A binder for this site on the Making large colonies protein from Enterobacteriaceae has to handle mixed chemistry. The surface is a helical stretch flanked by loops, where glutamines and acidic side chains sit among leucines, valines and methionines. Burying the greasy groups is favorable, but polar groups that lose their water need new partners.

The target sequence is: MPVYIQHDISAWTMAEALFGASRGARDVIQVVIDHNVGAGVITDGRLLHAGSSSLVEIGHTQVDPYGKRCYCGNHGCLETIASVQSVLELTQVRMQQSMSSMLHQKPLTIDWLCQAALQGDLLAKDIIGSIGTNVGRILAIMVNLFNPQKNPYRFAIQSGL

The starting binder is a nanobody: QVQLVESGGGSVQAGGSLRLSCAASGVTGPIVNMGWFRQAPGKQREFVAAITGSGGSTYYADSVKGRFTITRDNAKNTMYLQMDSLKPEDTAVYYCNAYLYLTRYEIQAYWGQGTQVTVSS

Computed backbone of the complex, before any changes:
């Protein structure tokens, strides 16, 4: 059973976490964020199968053509922005210039970043918002490709472990 | 246990120079970055400069750009802050810090004890 761990990366992600019983939904895109970034897709109750894998490699889709080099050989891949390590390192750099942020109160984790954003920390909200924007762009593309007749999708974000 | 030890603080007249050092020991995980913060009496601790662990990229507060230079000696696990053209407003306790991965999912900050820098007019 995949565990739907709802890391509150954005406000829209928090809404999906509150409905976190996406289990049984017929149209679902589940983003998995860990070392890599990928997605599982269910359309009309059927899991999208790509050969021997059900994980769609959205981590190597380009969200910023002027972005960082990715190990896959491309630039500006979603994974360079939204993987756990990328998020933590971006957050830490930003924290140095915002000593008033509550992020300084505890060791930095994705869970703490999300909790700080929920509690109104401006830096955490900005970081989550930026990540959510980039993930949302890819999700919108996936919906257009997999569901041109616009069935509602549920979205979930799962931090791997 | 991670320990950061500052040295090189002291008193100097305005326009003078000082070089701070921060030696890191007990480091068992990857360093995200190392840096310097300062705190004047009655004020909040403020960012001064940082240098990344992997790329050697440097960052400076606007108030010190062009006057301060941060460098790192990876072989000695030591970071330096060269402070030139010092002003009385640079007077503060200077703290070394480092951000390290505790796990692949967690970054922890570590702080030194601080070294006093006093700039007289």
């Amino acid at each position: 059973m995949p565990v739907y761990i709802q890391h509150d990366i954005s406000a829209w992600t928090m809404a999906e976490a509150l409905f976190g019983a996406s289990r049984g939904a017929r149209d679902v895109i589940q983003v998995v964020i860990d070392h890599n970034v990928g997605a599982g897709v269910i359309t009309d109750g059927r899991l999208l199968h790509a050969g021997s894998s059900s994980l769609v490699e959205i981590g190597h889709t380009q969200v910023d053509p002027y972005g960082k080099r990715c190990y896959c050989g491309n630039h500006g891949c979603l994974e360079t922005i939204a993987s756990v390590q990328s998020v933590l390192e971006l957050t830490q750099v930003r924290m140095q210039q915002s000593m008033s942020s509550m992020l300084h109160q505890k060791p930095l984790t994705i869970d703490w970043l999300c909790q700080a954003a929920l509690q109104g920390d401006l830096l955490a909200k900005d970081i989550i918002g930026s990540i959510g924007t980039n993930v949302g762009r890819i999700l919108a593309i996936m919906v257009n490709l997999f569901n041109p007749q616009k069935n509602p999708y549920r979205f979930a974000i799962q931090s791997g472990l | 246990q991670v320990q950061l030890v500052e040295s090189g603080g002291g008193s100097v007249q305005a326009g003078g120079s000082l070089r701070l050092s921060c030696a890191a020991s007990g480091v068992t995980g990857p360093i995200v970055n190392m840096g310097w913060f300062r705190q004047a009496p009655g004020k909040q601790r403020e960012f001064v400069a940082a240098i990344t662990g992997s790329g050697g990229s440097t960052y400076y507060a606007d108030s010190v750009k062009g006057r301060f230079t941060i460098t790192r000696d990876n072989a000695k696990n030591t970071m330096y802050l060269q402070m030139d053209s010092l002003k009385p407003e640079d007077t503060a306790v200077y703290y070394c810090n480092a951000y390290l991965y505790l796990t692949r999912y967690e970054i922890q900050a570590y702080w030194g004890q601080g070294t006093q820098v006093t700039v007289s007019s």

Residues are numbered sequentially along each chain, not by an antibody scheme. All structures and binding effects here are model predictions, and experiments might show something different.

The nanobody's CDR3 makes most of the initial contacts, reaching target Asp34, the helix from Val84 to Gln96, and the loop from Pro107 to Thr109. CDR1 and the framework also meet the helix. Each round mutates the best nanobody so far, called the parent.

Round 1 tries Y99S/Y105R, and predicted binding is about unchanged. In CDR3, Tyr99 lies against target Gln92 and Gln96, whereas serine reaches only Gln92 and hydrogen-bonds to it. Tyr105 hydrogen-bonds to target Asp34 and covers Val84 and Leu161. Arginine trades that for a salt bridge to Asp34 and a bond to the Gly160 backbone. Binder Asn33 also loses its bond to target Gln92. Gains and losses may cancel, and the parent stays.

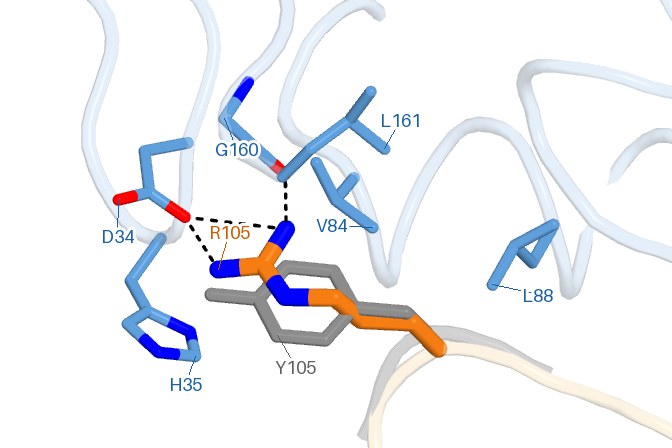
Y105R near target Asp34, Val84, Gly160 and Leu161, with the old side chain gray, the new one orange and target residues blue. Only one of the repeated predictions is pictured each time, with dashes for its possible hydrogen bonds; the description keeps to bonds found in a majority of the models.

Round 2, N33S/Y105G/I107M, is much less likely to bind, by the model. No reliable pose emerges, so only the parent's contacts offer clues. Asn33 in CDR1 bonds to target Gln92 and Gln96, and Ile107 in CDR3 rests on target Leu88. Shortening the first, reshaping the second and deleting the Tyr105 side chain may disturb too many supports at once.

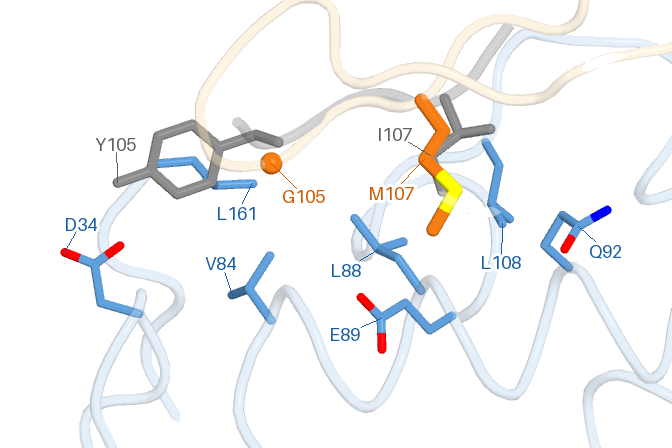
Y105G and I107M beside target Asp34, Val84, Leu88 and Leu108.

In round 3, N33S/I107Y/Q108W is predicted to bind far more weakly, again without a dependable placement. Binder Ile107 pairs backbone to backbone with target Leu108, and binder Gln108 touches target Pro107. Two large aromatics might crowd this pairing, though N33S could also contribute.

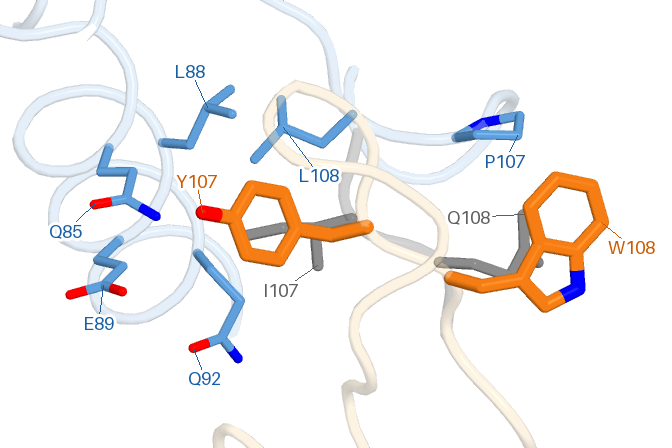
I107Y and Q108W overlaid on the parent's pose, near target Leu88, Pro107 and Leu108.

Round 4 brings R104E/I107L, which is predicted to bind more tightly. CDR3 Arg104 only grazes the target, while glutamate sits against target His35 and hydrogen-bonds to it. Leu107 keeps the backbone pairing and the Leu88 contact, and adds packing on target Gln92 and Leu108. Moving the branch one carbon outward seems to improve the fit, although either mutation could drive the gain. Both carry forward in the new parent.

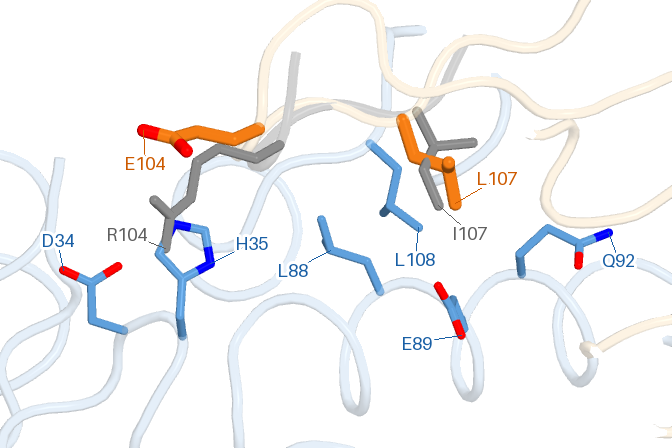
R104E and I107L with target His35, Leu88, Gln92 and Leu108.

With Y105F/L107A in round 5, predicted binding is much weaker, and the model cannot settle on a complex. Phenylalanine lacks the hydroxyl that bonds to target Asp34, and alanine is probably too short to fill leucine's space against target Leu88.

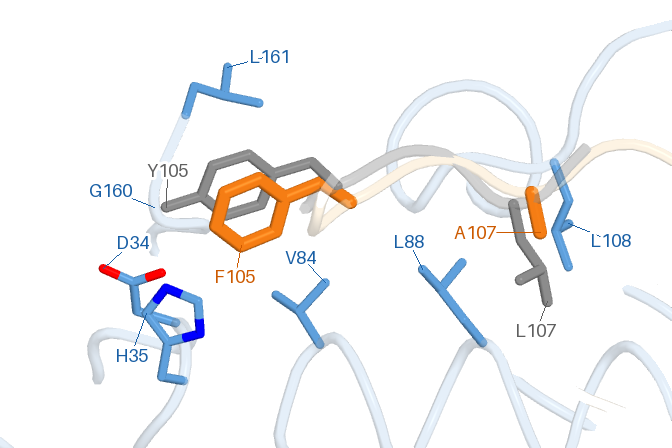
Y105F and L107A near target Asp34, Val84, Leu88 and Leu108.

Round 6 tests Y99V/L107P, and the model finds it far less likely to bind. It gives no trustworthy pose. Proline has no backbone NH and restricts the chain, which could upset the pairing with target Leu108. Valine also offers target Gln92 less surface than tyrosine does.

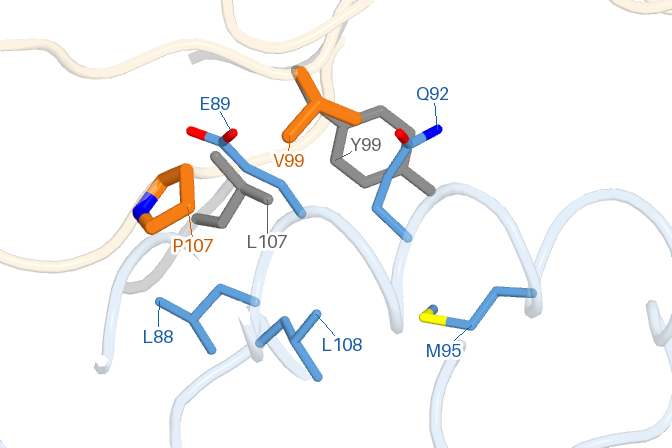
Y99V and L107P superimposed on the parent's pose, by target Leu88, Gln92 and Leu108.

V32R/Y99M, in round 7, is predicted to bind much more weakly. Val32 in CDR1 leans on target Glu89, so arginine might seem a natural partner, but no convincing complex forms. A long charged chain may fit poorly there, or methionine may be a poor substitute for the ring against target Gln92.

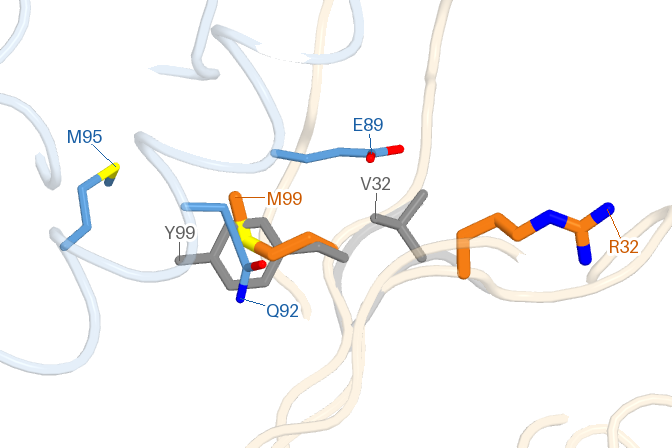
V32R and Y99M near target Glu89, Gln92 and Met95.

Round 8 combines V32I/Y105F/E106Q, and the modelled chance of binding falls sharply. Ile32 still touches target Glu89, and CDR3 Gln106 meets target Pro107 and Thr109 as glutamate does. Phe105 packs on target His35, Val84 and Leu161 but gives up Asp34. That missing hydrogen bond is the most visible suspect, though the lost charge at binder position 106 may matter too.

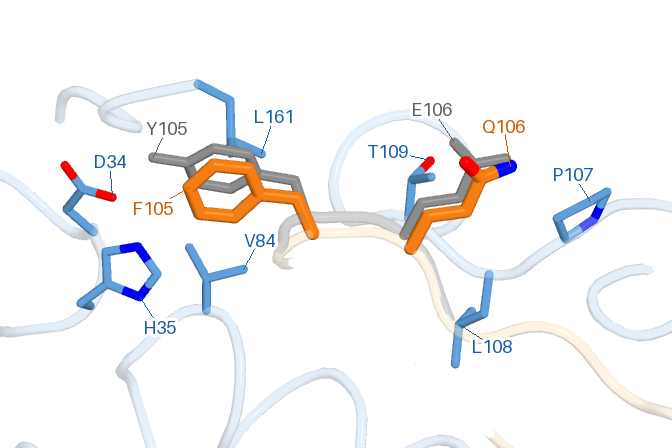
Y105F and E106Q among target Asp34, His35, Pro107 and Thr109.

For round 9, Y59K/Y101M/Y105F, the prediction is far weaker binding, with no credible pose. In the parent, CDR2 Tyr59 covers target Val93 and CDR3 Tyr101 bonds to target Glu89. The variant removes that ring contact along with the hydroxyls serving Glu89 and Asp34, and any of these losses could count.

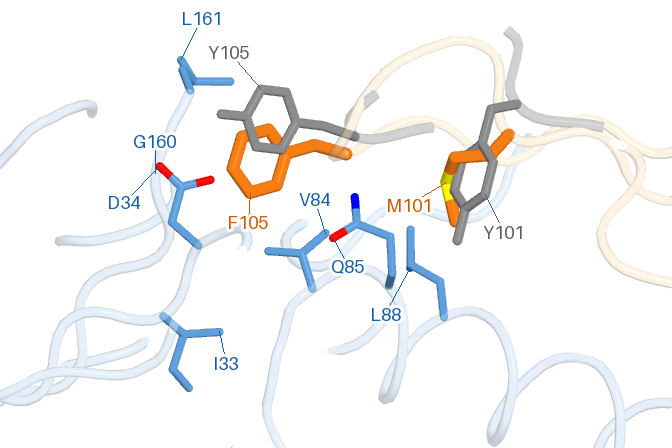
Y101M and Y105F laid onto the parent's pose, near target Asp34, Val84, Gln85 and Leu88.

Round 10 introduces N33S/Y99I/Y101F, which the model rates as much less likely to bind and cannot place with confidence. Phe101 has no hydroxyl for target Glu89, and the other mutations alter two residues that meet target Gln92. N33S keeps appearing in weaker variants, but never alone.

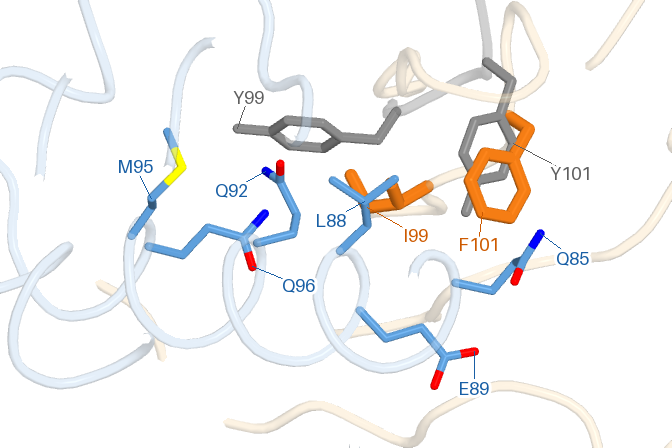
Y99I and Y101F alongside target Glu89, Gln92 and Gln96.

In round 11, Y101W/E104D/E106R greatly weakens predicted binding. The pose shifts, and Trp101 lies on target Gln85 and Leu88 without the Glu89 bond. The shorter Asp104 leaves target His35, using its backbone to bond to Gln85, while Arg106 hardly reaches the target. Binder Leu107 also slips off target Leu88, and framework Phe37 off target Met99, so the damage spreads beyond the mutated positions.

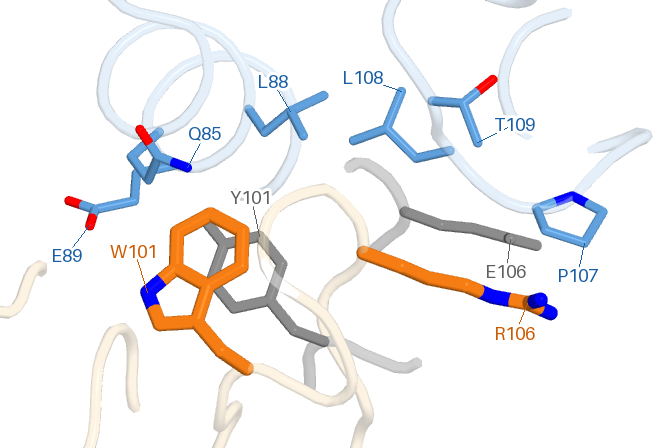
Y101W and E106R near target Gln85, Leu88, Glu89 and Pro107.

Round 12 is V32E/Y99Q/Y101T, and binding is far less likely, by the model. The placement is too uncertain to read. Glu32 would put a negative charge beside target Glu89, just as the short Thr101 probably loses the reach to bond with it. The ring against target Gln92 disappears as well.

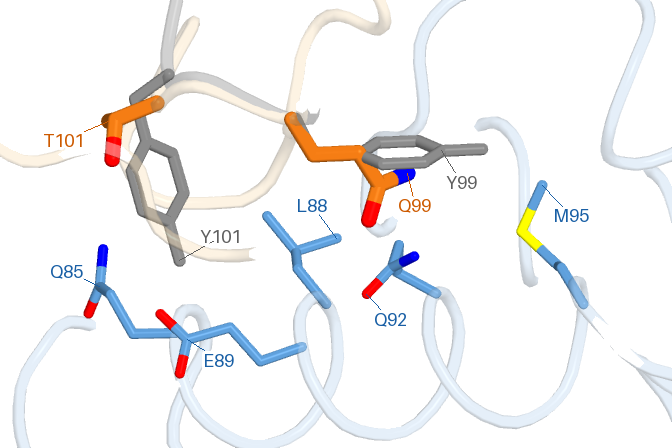
Y99Q and Y101T overlaid on the parent's pose, beside target Glu89, Gln92 and Met95.

E106D/L107F follows in round 13 and is expected to bind much more weakly, with no reliable structure. Aspartate may fall short of target Pro107 and Thr109, and a rigid phenyl ring may not suit the space between target Leu88 and Leu108.

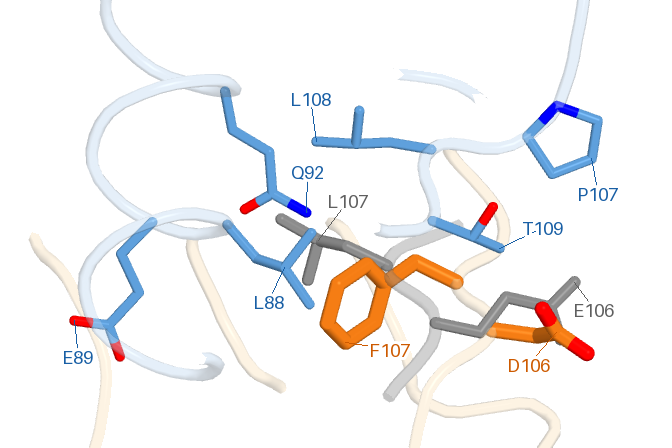
E106D and L107F near target Leu88, Pro107, Leu108 and Thr109.

Round 14 tries V32L/N33T/Y99W, and the model predicts tighter binding. Leu32 stays on target Glu89, while Thr33 keeps the bond to target Gln92 and now packs on Gln96. Where Tyr99 touches only target Gln92, tryptophan also reaches Met95 and hydrogen-bonds to Gln96. Binder Asn97 gains a bond to target Gln96 too, and binder Leu102 replaces Gln108 against target Pro107. The indole's broad face and NH donor plausibly suit this mixed surface, but its share of the gain is not isolated. All three mutations enter the parent.

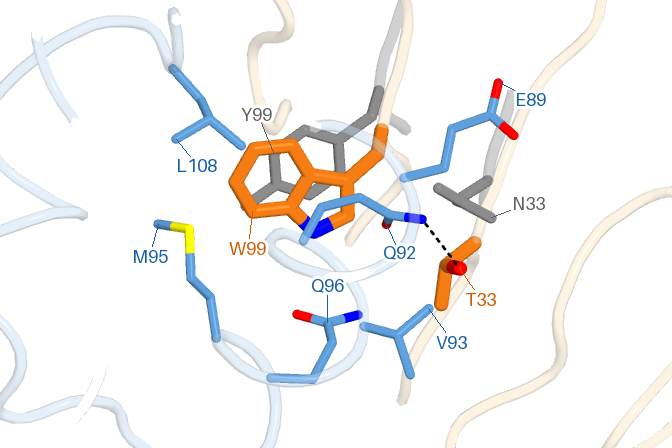
N33T and Y99W with target Gln92, Met95 and Gln96.

Round 15, G35R/L102P, is predicted to bind far more weakly, and no firm pose is found. Gly35 in CDR1 sits at the edge of contact with target Gln96, where arginine may lack room. Proline could distort CDR3 and lose leucine's contact with target Pro107.

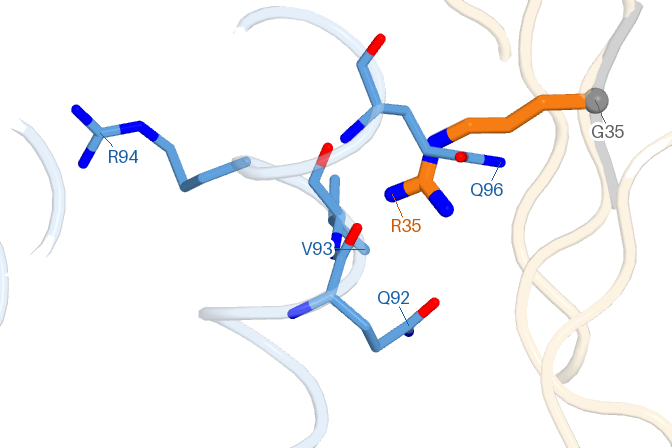
G35R superimposed on the parent's pose, near target Gln92, Val93 and Gln96.

With T52Y/Y101W in round 16, the model sees about the same likelihood of binding. CDR2 Thr52 just brushes target Val93, whereas tyrosine packs on it and bonds to Gln92 and Gln96. Binder Thr33, however, loses its contacts with those glutamines. Trp101 exchanges the bond to target Glu89 for packing on Gln85, Leu88 and Glu89. This looks like an even trade and suggests that Y101W alone need not explain round 11. The parent is kept.

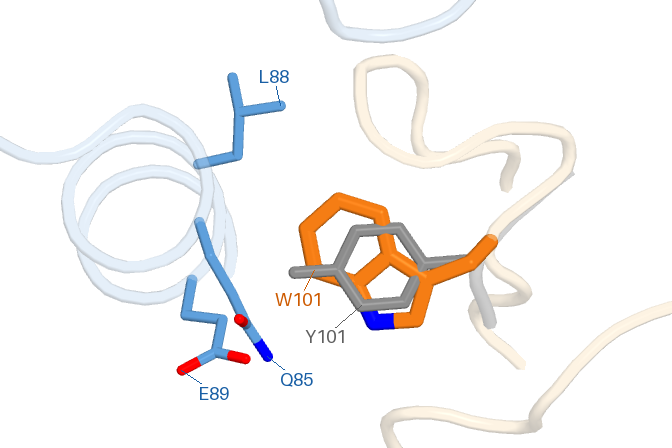
Y101W beside target Gln85, Leu88 and Glu89.

The best design overall is the round 14 variant, carrying V32L/N33T/Y99W/R104E/I107L. It is predicted to bind much more tightly than the start, with moderate confidence in the interface.

Its sequence is: QVQLVESGGGSVQAGGSLRLSCAASGVTGPILTMGWFRQAPGKQREFVAAITGSGGSTYYADSVKGRFTITRDNAKNTMYLQMDSLKPEDTAVYYCNAWLYLTEYELQAYWGQGTQVTVSS

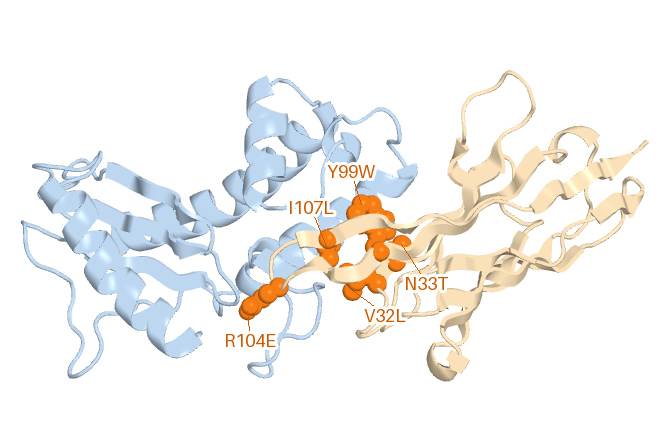
The whole final complex, with the target pale blue, the binder pale orange and side chains that differ from the start as orange spheres.

For this target, the predictions favor a CDR3 that combines close packing with well-placed hydrogen bonds. Binder position 107 does best with leucine, resting on target Leu88 and pairing with the Leu108 backbone. Tryptophan at 99 and threonine at 33 engage the target's Gln92 and Gln96, supported by framework phenylalanines 37 and 47, while leucine at 32 leans on target Glu89. Glutamate at 104 reaches target His35. Position 105 appears to want a donor for target Asp34, either tyrosine or possibly arginine, and 101 a large aromatic with a polar group near target Glu89.

The predictions disfavor variants that strip the hydroxyl from Tyr105, put a charge at 32, replace Glu106, add bulk at 35, or bring proline into CDR3. The same goes for alanine or aromatics at 107. Each of these was tested alongside other mutations, so they are cautions about combinations and leave the individual costs uncertain.